A binder at this site faces mixed chemistry: a tryptophan, a tyrosine and other greasy side chains share a largely helical surface with acidic and basic ones. Burying the greasy groups pays, but stripping water from a charge is costly unless a polar partner takes its place. The target is a macro domain-containing protein from Mukerjeevirus, and the binder is an 82-residue minibinder. Every structure and binding effect here is a model prediction, and none is an experimental finding.

Target sequence: MIVDYVNGDLVTMLHNAQYSKTSPMVMVHGCNCQKTMGAGIARQLANFCPAIENADNRMPTPILGTYSVYNCPQFTVINMYTQAKTSRNTRQVNYAAVGKGFMTVNDIWQGHIIYIPRIGAGLGLGNWEWIEAIINDATPDVDIVVVDFAKGIDPRL

Starting binder: MTNDEKVEKISEILARLSLQIKDEELAAQIKGANMLILSLFLTYSEEGFRFSNLFSLMIKKAEDNPEAVESLKELRSVVFSD

In silico complex, binder last:
């Protein structure tokens, strides 16, 4: 379940994880099934580490509620398919896809701290209050930390 | 109760809720959450998906509507029944 809200920069946190000797950092972010990392945290991740975008690009047919993974010794980035397409004017986040995706995260990543942005609330136009309830119902066995953007801040330091 | 019987009962309660909630914004939020519950129940009811946070949020959102609160409690009872 969500156990904390912190101010920070997920890309800075991933950058710093490259120099850590501790447990690897794990994060989840929302993606669309059209495989575009054009804006928001997704664009920042692709700019930081193009291999994250390549993991998304290698998905032949993304399905809502599934994900692609970039994994290296220092960090794991989970590209969760939470919306079928993009739109600026309507809610695009699929709440059932969030629930399905996070149930799988709960089963696979037990014992990890999972870092997330407010998935589906920004460019997905979802209501975070409902998304939070879904994530908490899906993830009884993992600890999730929500990272609210604060440029260049690593809250783990 | 079988899962097919539960789905029929859930659908009946959801239809009743749509008539009980008059605030358009709240009605849209509760309808979205109920469609989510139905979708998750159909997909994951035997896999042990928990609905407790969703039901607590819905009941809190509808707290000024006693008729809707009772329908949501009935819905919760059907979803958690063995």
């Amino acid at each position: 379940m969500i156990v904390d809200y912190v101010n920070g920069d997920l890309v800075t946190m991933l950058h710093n994880a490259q120099y850590s000797k501790t447990s690897p950092m794990v994060m989840v972010h929302g993606c669309n099934c059209q495989k575009t990392m054009g804006a928001g945290i997704a664009r920042q991740l692709a700019n930081f580490c193009p291999a994250i975008e390549n993991a998304d690009n290698r998905m032949p047919t993304p399905i809502l509620g599934t994900y692609s993974v970039y994994n290296c010794p220092q960090f794991t980035v989970i590209n969760m398919y939470t919306q079928a397409k993009t739109s600026r004017n309507t809610r695009q986040v699929n709440y059932a896809a969030v629930g399905k995706g996070f149930m799988t995260v709960n089963d696979i990543w037990q014992g990890h701290i999972i870092y997330i942005p407010r998935i589906g609330a920004g460019l997905g136009l979802g209501n975070w209050e409902w998304i939070e309830a879904i994530i908490n119902d899906a993830t009884p066995d993992v600890d999730i930390v929500v990272v609210d953007f604060a440029k260049g801040i690593d809250p783990r330091l | 109760m079988t899962n097919d019987e539960k789905v029929e009962k859930i659908s009946e309660i959801l239809a009743r809720l749509s008539l009980q909630i008059k605030d358009e914004e709240l009605a849209a939020q509760i309808k979205g959450a109920n469609m989510l519950i139905l979708s998750l129940f159909l997909t994951y009811s035997e896999e042990g998906f928990r609905f407790s946070n969703l039901f607590s949020l819905m009941i809190k959102k509808a707290e000024d509507n006693p008729e809707a609160v009772e329908s949501l409690k009935e819905l919760r009872s059907v979803v958690f029944s063995d």

Initially, the binder's second and third helices surround the target's W130, the loop between them lies against M103, and the start of helix 3 hydrogen bonds to D137. Below, residues numbered above 82 always belong to the target. Each mutant is built from and compared with the current lead, at first the starting binder.

## Mutant 1: both ends of the helix 3 contact

We try S to G at position 52 and L to E at position 57, and predicted binding drops sharply. In helix 3, S52 makes a backbone hydrogen bond to D137, while L57 rests against E129 and W130. The mutant has no reliable placement on the target. Glycine may loosen the helix, and glutamate would put like charges together at E129.

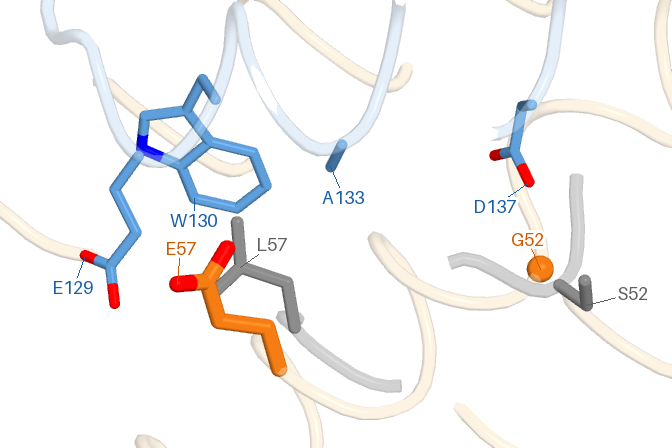
The L57E and S52G mutant laid onto the earlier pose near E129, W130 and D137, with old side chains gray, new ones orange and target residues blue. Each close-up shows one of several predicted models, with close polar atoms joined by dashes; a bond that most other predictions lack is treated as absent in the text.

## Mutant 2: a pair of arginines

Upon swapping F to R at position 49 and M to R at position 58, the complex is predicted to form far less readily. The loop's F49 lies against M103, D137 and A138, and M58 in helix 3 touches W130. No convincing pose emerges, perhaps because both swaps bring charge into greasy contacts.

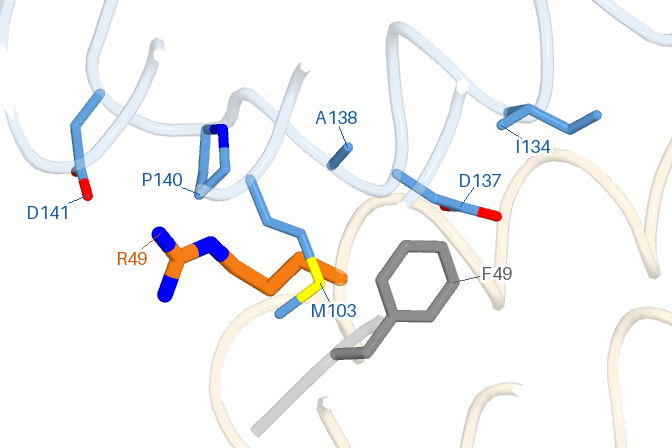
F49R laid onto the earlier pose, near the target's M103, D137 and A138.

## Mutant 3: helix 2 and the loop

The expected effect on affinity of L to I at position 36, F to H at position 49 and R to M at position 50 is detrimental. In helix 2, I36 keeps leucine's contacts with Y95, A96 and I134. M50 settles against M103 and D137, where arginine only grazed D137 and P140. H49, however, makes no lasting contact, so the loss of phenylalanine's packing is a plausible cause.

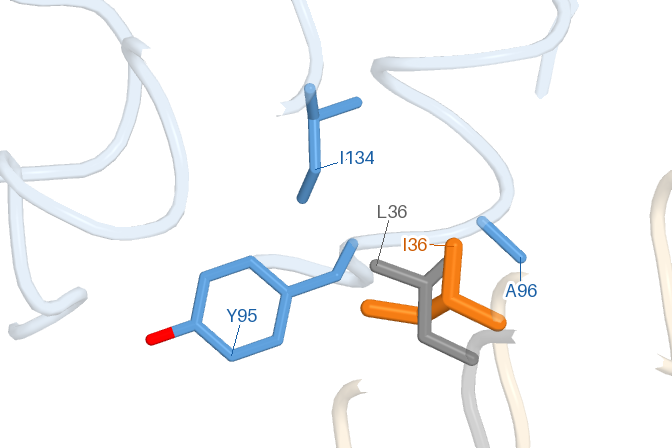
L36I beside the target's Y95, A96 and I134.

## Mutant 4: shifting the charges

As for Y to E at position 44, R to A at position 50 and K to H at position 61, the binder ends up binding much worse in the model, with no dependable pose. The swaps remove a loop ring lying on K100 and M103, trim the lightly engaged R50, and replace helix 3's salt bridge partner for E129. Histidine, shorter and mostly neutral, is probably a poor stand-in for that lysine.

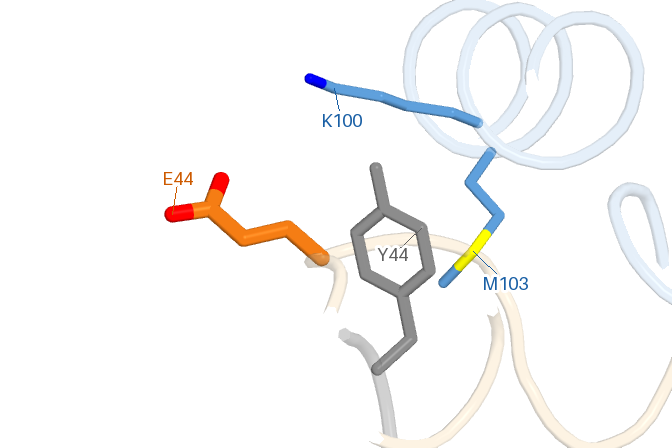
Y44E laid onto the earlier pose, by the target's K100 and M103.

## Mutant 5: along helix 2

With Q to K at position 29, A to T at position 33 and L to T at position 40, modelled binding falls steeply. Q29 and A33 both sit against W130, while L40 just brushes A96. The mutant's placement is uncertain. Threonine branches close to the backbone, so it could crowd W130 or weaken the helix.

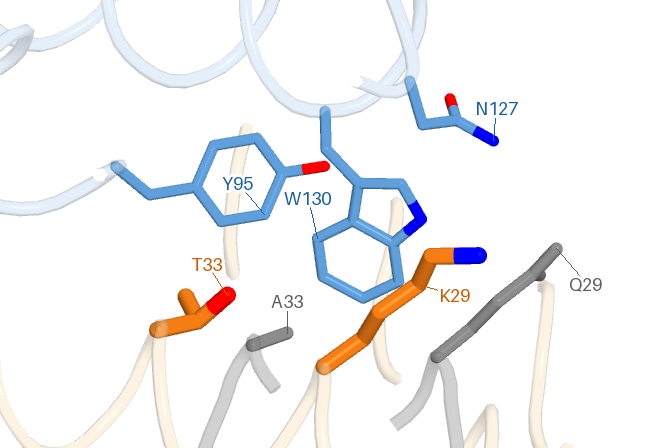
Q29K and A33T with the target's Y95, N127 and W130.

## Mutant 6: aromatics for leucines

After L to F at position 40, R to V at position 50 and L to Y at position 57, the complex is expected to form much less readily. Of the old side chains, L57 is the most engaged, lying on E129 and W130. A rigid ring may not fit there, though without a trustworthy pose this is a guess.

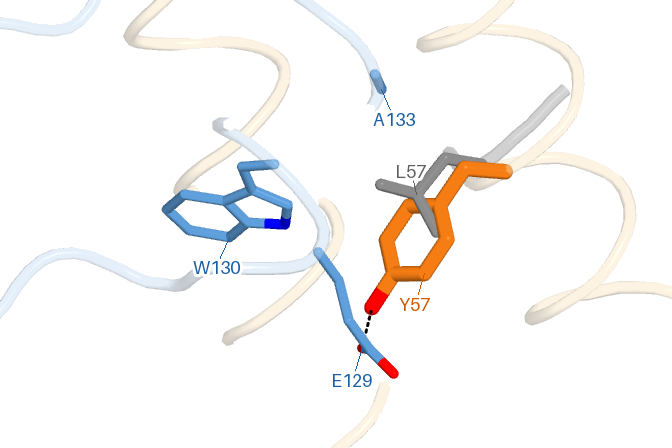
L57Y next to the target's E129, W130 and A133.

## Mutant 7: a ring and an isomer

The predicted effect of R to Y at position 50 and L to I at position 57 is strongly detrimental. Isoleucine preserves the greasy character that L57 presents to W130, and R50 has little contact to lose, yet no clear pose results. The old contacts do not explain so large a loss.

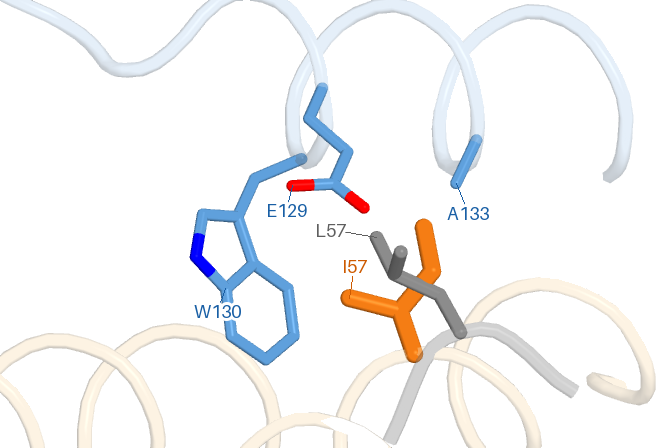
L57I with the target's E129, W130 and A133.

## Mutant 8: around the aspartate

As for R to N at position 50, N to R at position 53 and L to M at position 57, predicted binding ends up far worse, and the binder finds no settled position. Near the start of helix 3, N53 touches A133 and hydrogen bonds to D137 through both backbone and side chain. Arginine complements that charge but may be too long for such close bonding. Mutants 1 to 8 are all set aside.

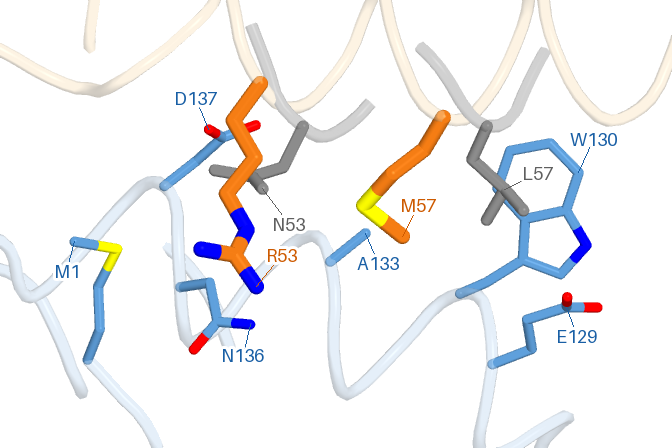
N53R and L57M laid onto the earlier pose, near the target's W130, A133 and D137.

## Mutant 9: polar for polar

We try Q to N at position 29, S to E at position 45 and N to S at position 53, and predicted binding rises greatly. The pose shifts. N29 keeps glutamine's contact with W130 and now touches and hydrogen bonds to Y95. The loop's E45 just reaches K100, where serine had no steady partner. S53 retains the hydrogen bonds to D137 with less bulk.

Elsewhere, L26 meets W130, L36 reaches G99 and R50 lies on M103, while F49 loses its packing. Shorter polar side chains may let the binder seat better, although no swap can take sole credit. This mutant becomes the current lead, carrying all three forward.

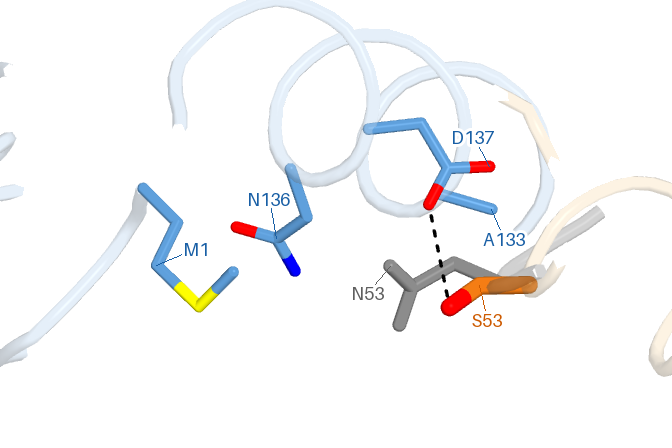
N53S beside the target's A133, N136 and D137.

## Mutant 10: larger side chains on both helices

Upon swapping A to Q at position 28, M to E at position 35 and M to F at position 58, the modelled complex forms far less readily. In helix 2, position 28 loses its backbone hydrogen bond to R91, and position 35 its faint touch on A96. F58 still meets W130, but I30 no longer does, and R50 leaves M103 and D137. The stiffer ring might be disturbing the packing around the tryptophan.

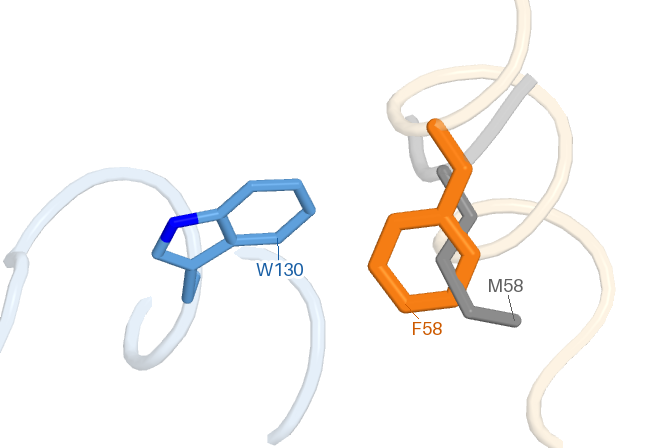
M58F against the target's W130.

## Mutant 11: two large rings

The computed effect on affinity of N to W at position 29 and R to Y at position 50 is severely detrimental. W29 touches W130 and hydrogen bonds to E129, but gives up Y95. Y50 makes no steady contact, whereas arginine lay along M103, D137 and A138 and bonded to the backbone of A138. The binder shifts, bringing L36 onto W130 as L26 and I30 come off. The new contacts apparently cannot repay those lost.

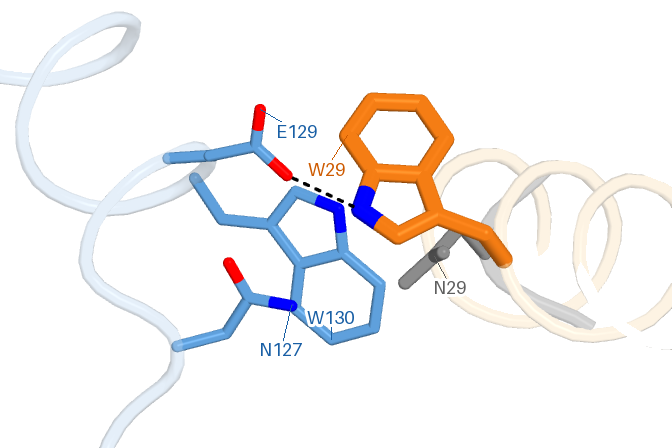
N29W near the target's N127, E129 and W130, with the old binder laid onto the new pose.

## Mutant 12: moving the branch point

As for L to I at position 40 and L to I at position 57, the binder is predicted to bind worse. In the current lead, L40 rests on M103, and I40 loses that contact. I57 stays on E129 and W130 and adds A133, while F51 gains G99. The gap at M103 may matter, as may isoleucine's weaker preference for helices.

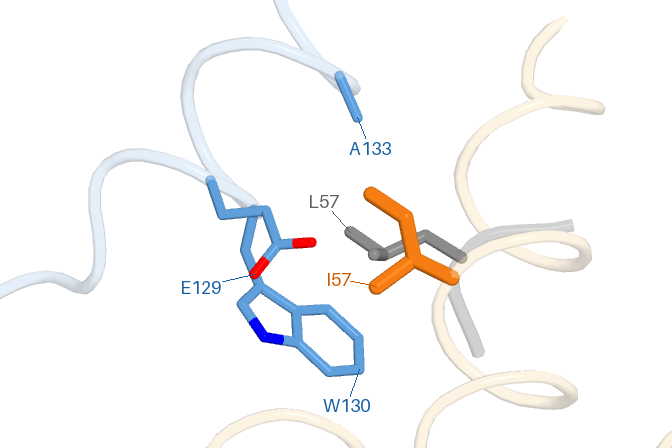
L57I among the target's E129, W130 and A133.

## Mutant 13: an acid in the loop

With G to N at position 32, R to E at position 50 and F to L at position 51, predicted binding plunges and no reliable pose remains. G32 in helix 2 skims Y95 and A96, possibly leaving little room for a side chain. E50 would bring a negative charge up to D137, and L51 removes a ring nestled among M103, I134, D137 and A138.

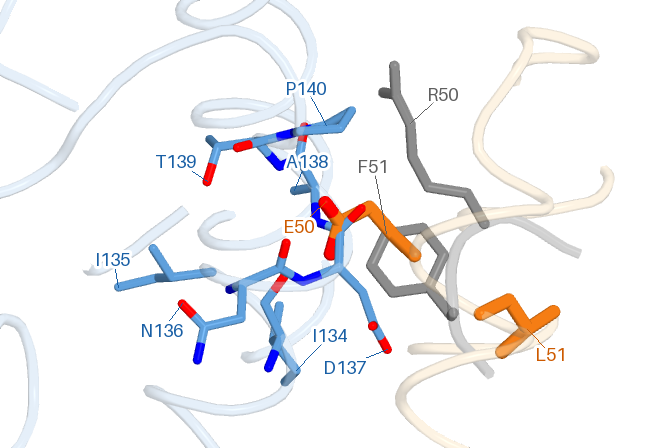
R50E and F51L laid onto the earlier pose, by the target's I134, D137 and A138.

## Mutant 14: the helix 3 leucines

Following L to F at position 54 and L to M at position 57, the complex is expected to form much less readily, and its geometry is unresolved. L54 sits against W130 and I134 while its backbone bonds to D137, and L57 also lies on W130. Both replacements are hydrophobic, which suggests that shape matters here too.

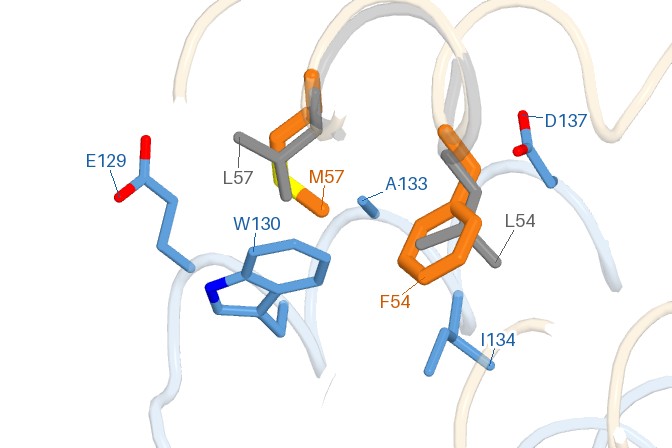
L54F and L57M laid onto the earlier pose, near the target's W130, I134 and D137.

## Mutant 15: adding hydroxyls

The predicted effect on affinity of A to S at position 33 and F to Y at position 51 is beneficial. S33 only grazes Y95 and W130, where alanine rested on W130. Y51 gives up phenylalanine's packing and makes a backbone hydrogen bond to D137. F49 returns to M103 and takes up I134, R50 releases M103 and A138, and T43 hydrogen bonds to K100.

The gain may come from this rearranged loop, since neither new hydroxyl has an evident bonding partner on the target. Both swaps carry forward, and this is now the current lead.

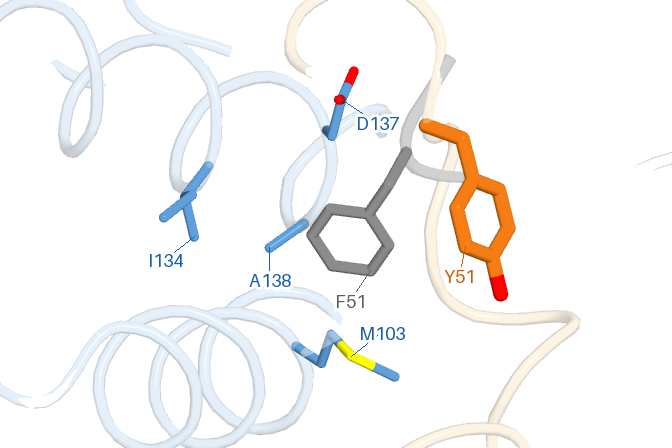
F51Y with the target's M103, I134, D137 and A138.

## Mutant 16: proline and arginine

As for L to P at position 36 and F to R at position 49, the binder ends up with far weaker predicted binding. P36 keeps A96 but loses G99 and I134, and proline tends to distort helices. R49 holds none of phenylalanine's contacts, much like histidine earlier. As the pose shifts, L40 gains A96 and S52 bonds to D137, but N29 parts from Y95, I30 from W130 and S39 from K100.

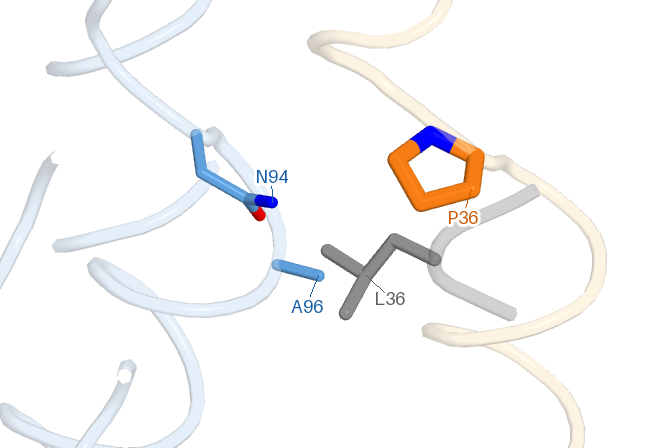
L36P by the target's N94 and A96, with the old binder laid onto the new pose.

## Mutant 17: revisiting polar positions

We try N to F at position 29, E to D at position 45 and S to K at position 52, and modelled binding drops heavily, leaving no credible pose. Phenylalanine cannot reproduce N29's hydrogen bond to Y95. E45 now forms a salt bridge with K100, which the shorter aspartate may struggle to reach. S52 has only a slight contact with D137 to lose.

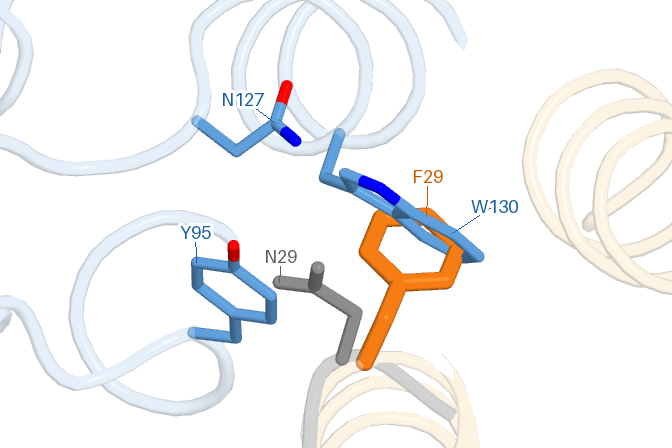
N29F laid onto the earlier pose, near the target's Y95, N127 and W130.

## What the target wants

The best design is mutant 15, which carries N29, S33, E45, Y51 and S53. It has a confidently modelled interface and is predicted to bind far better than the starting binder.

Final binder: MTNDEKVEKISEILARLSLQIKDEELAANIKGSNMLILSLFLTYEEEGFRYSSLFSLMIKKAEDNPEAVESLKELRSVVFSD

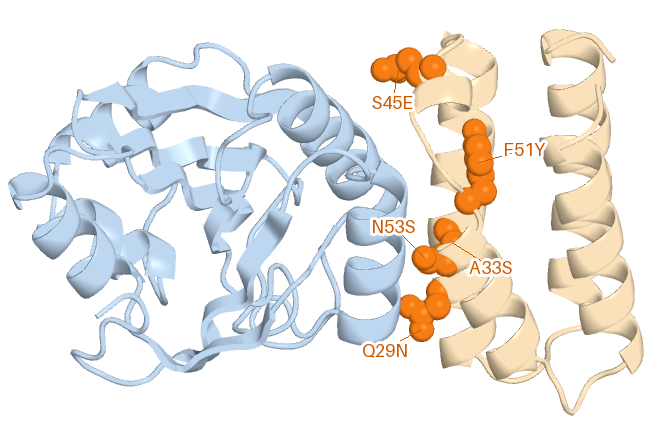
The final complex, with the target pale blue, the binder pale orange and side chains that differ from the start as orange spheres.

The predictions favor a hydrophobic collar around the target's W130, built from the binder's L26, I30, L54, L57 and M58. Beside it, L36 covers A96, G99 and I134, L40 meets M103, and F49 puts a nonpolar ring on the patch around M103, I134 and A138.

They also favor polar partners of suitable length. D137 takes backbone hydrogen bonds from positions 50, 51, 53 and 54, helped by a small polar side chain at 53. Y95 pairs with N29, K100 with S39, T43 and E45, and E129 with K61.

Swaps always came in groups, so the cautions are inferences. The predictions argue against large rings at 29, polar or charged replacements for F49, proline in helix 2, and new acids facing E129 or D137. They also favor keeping R50 and the interface leucines, since every mutant that replaced them fared worse, even when the replacement was hydrophobic.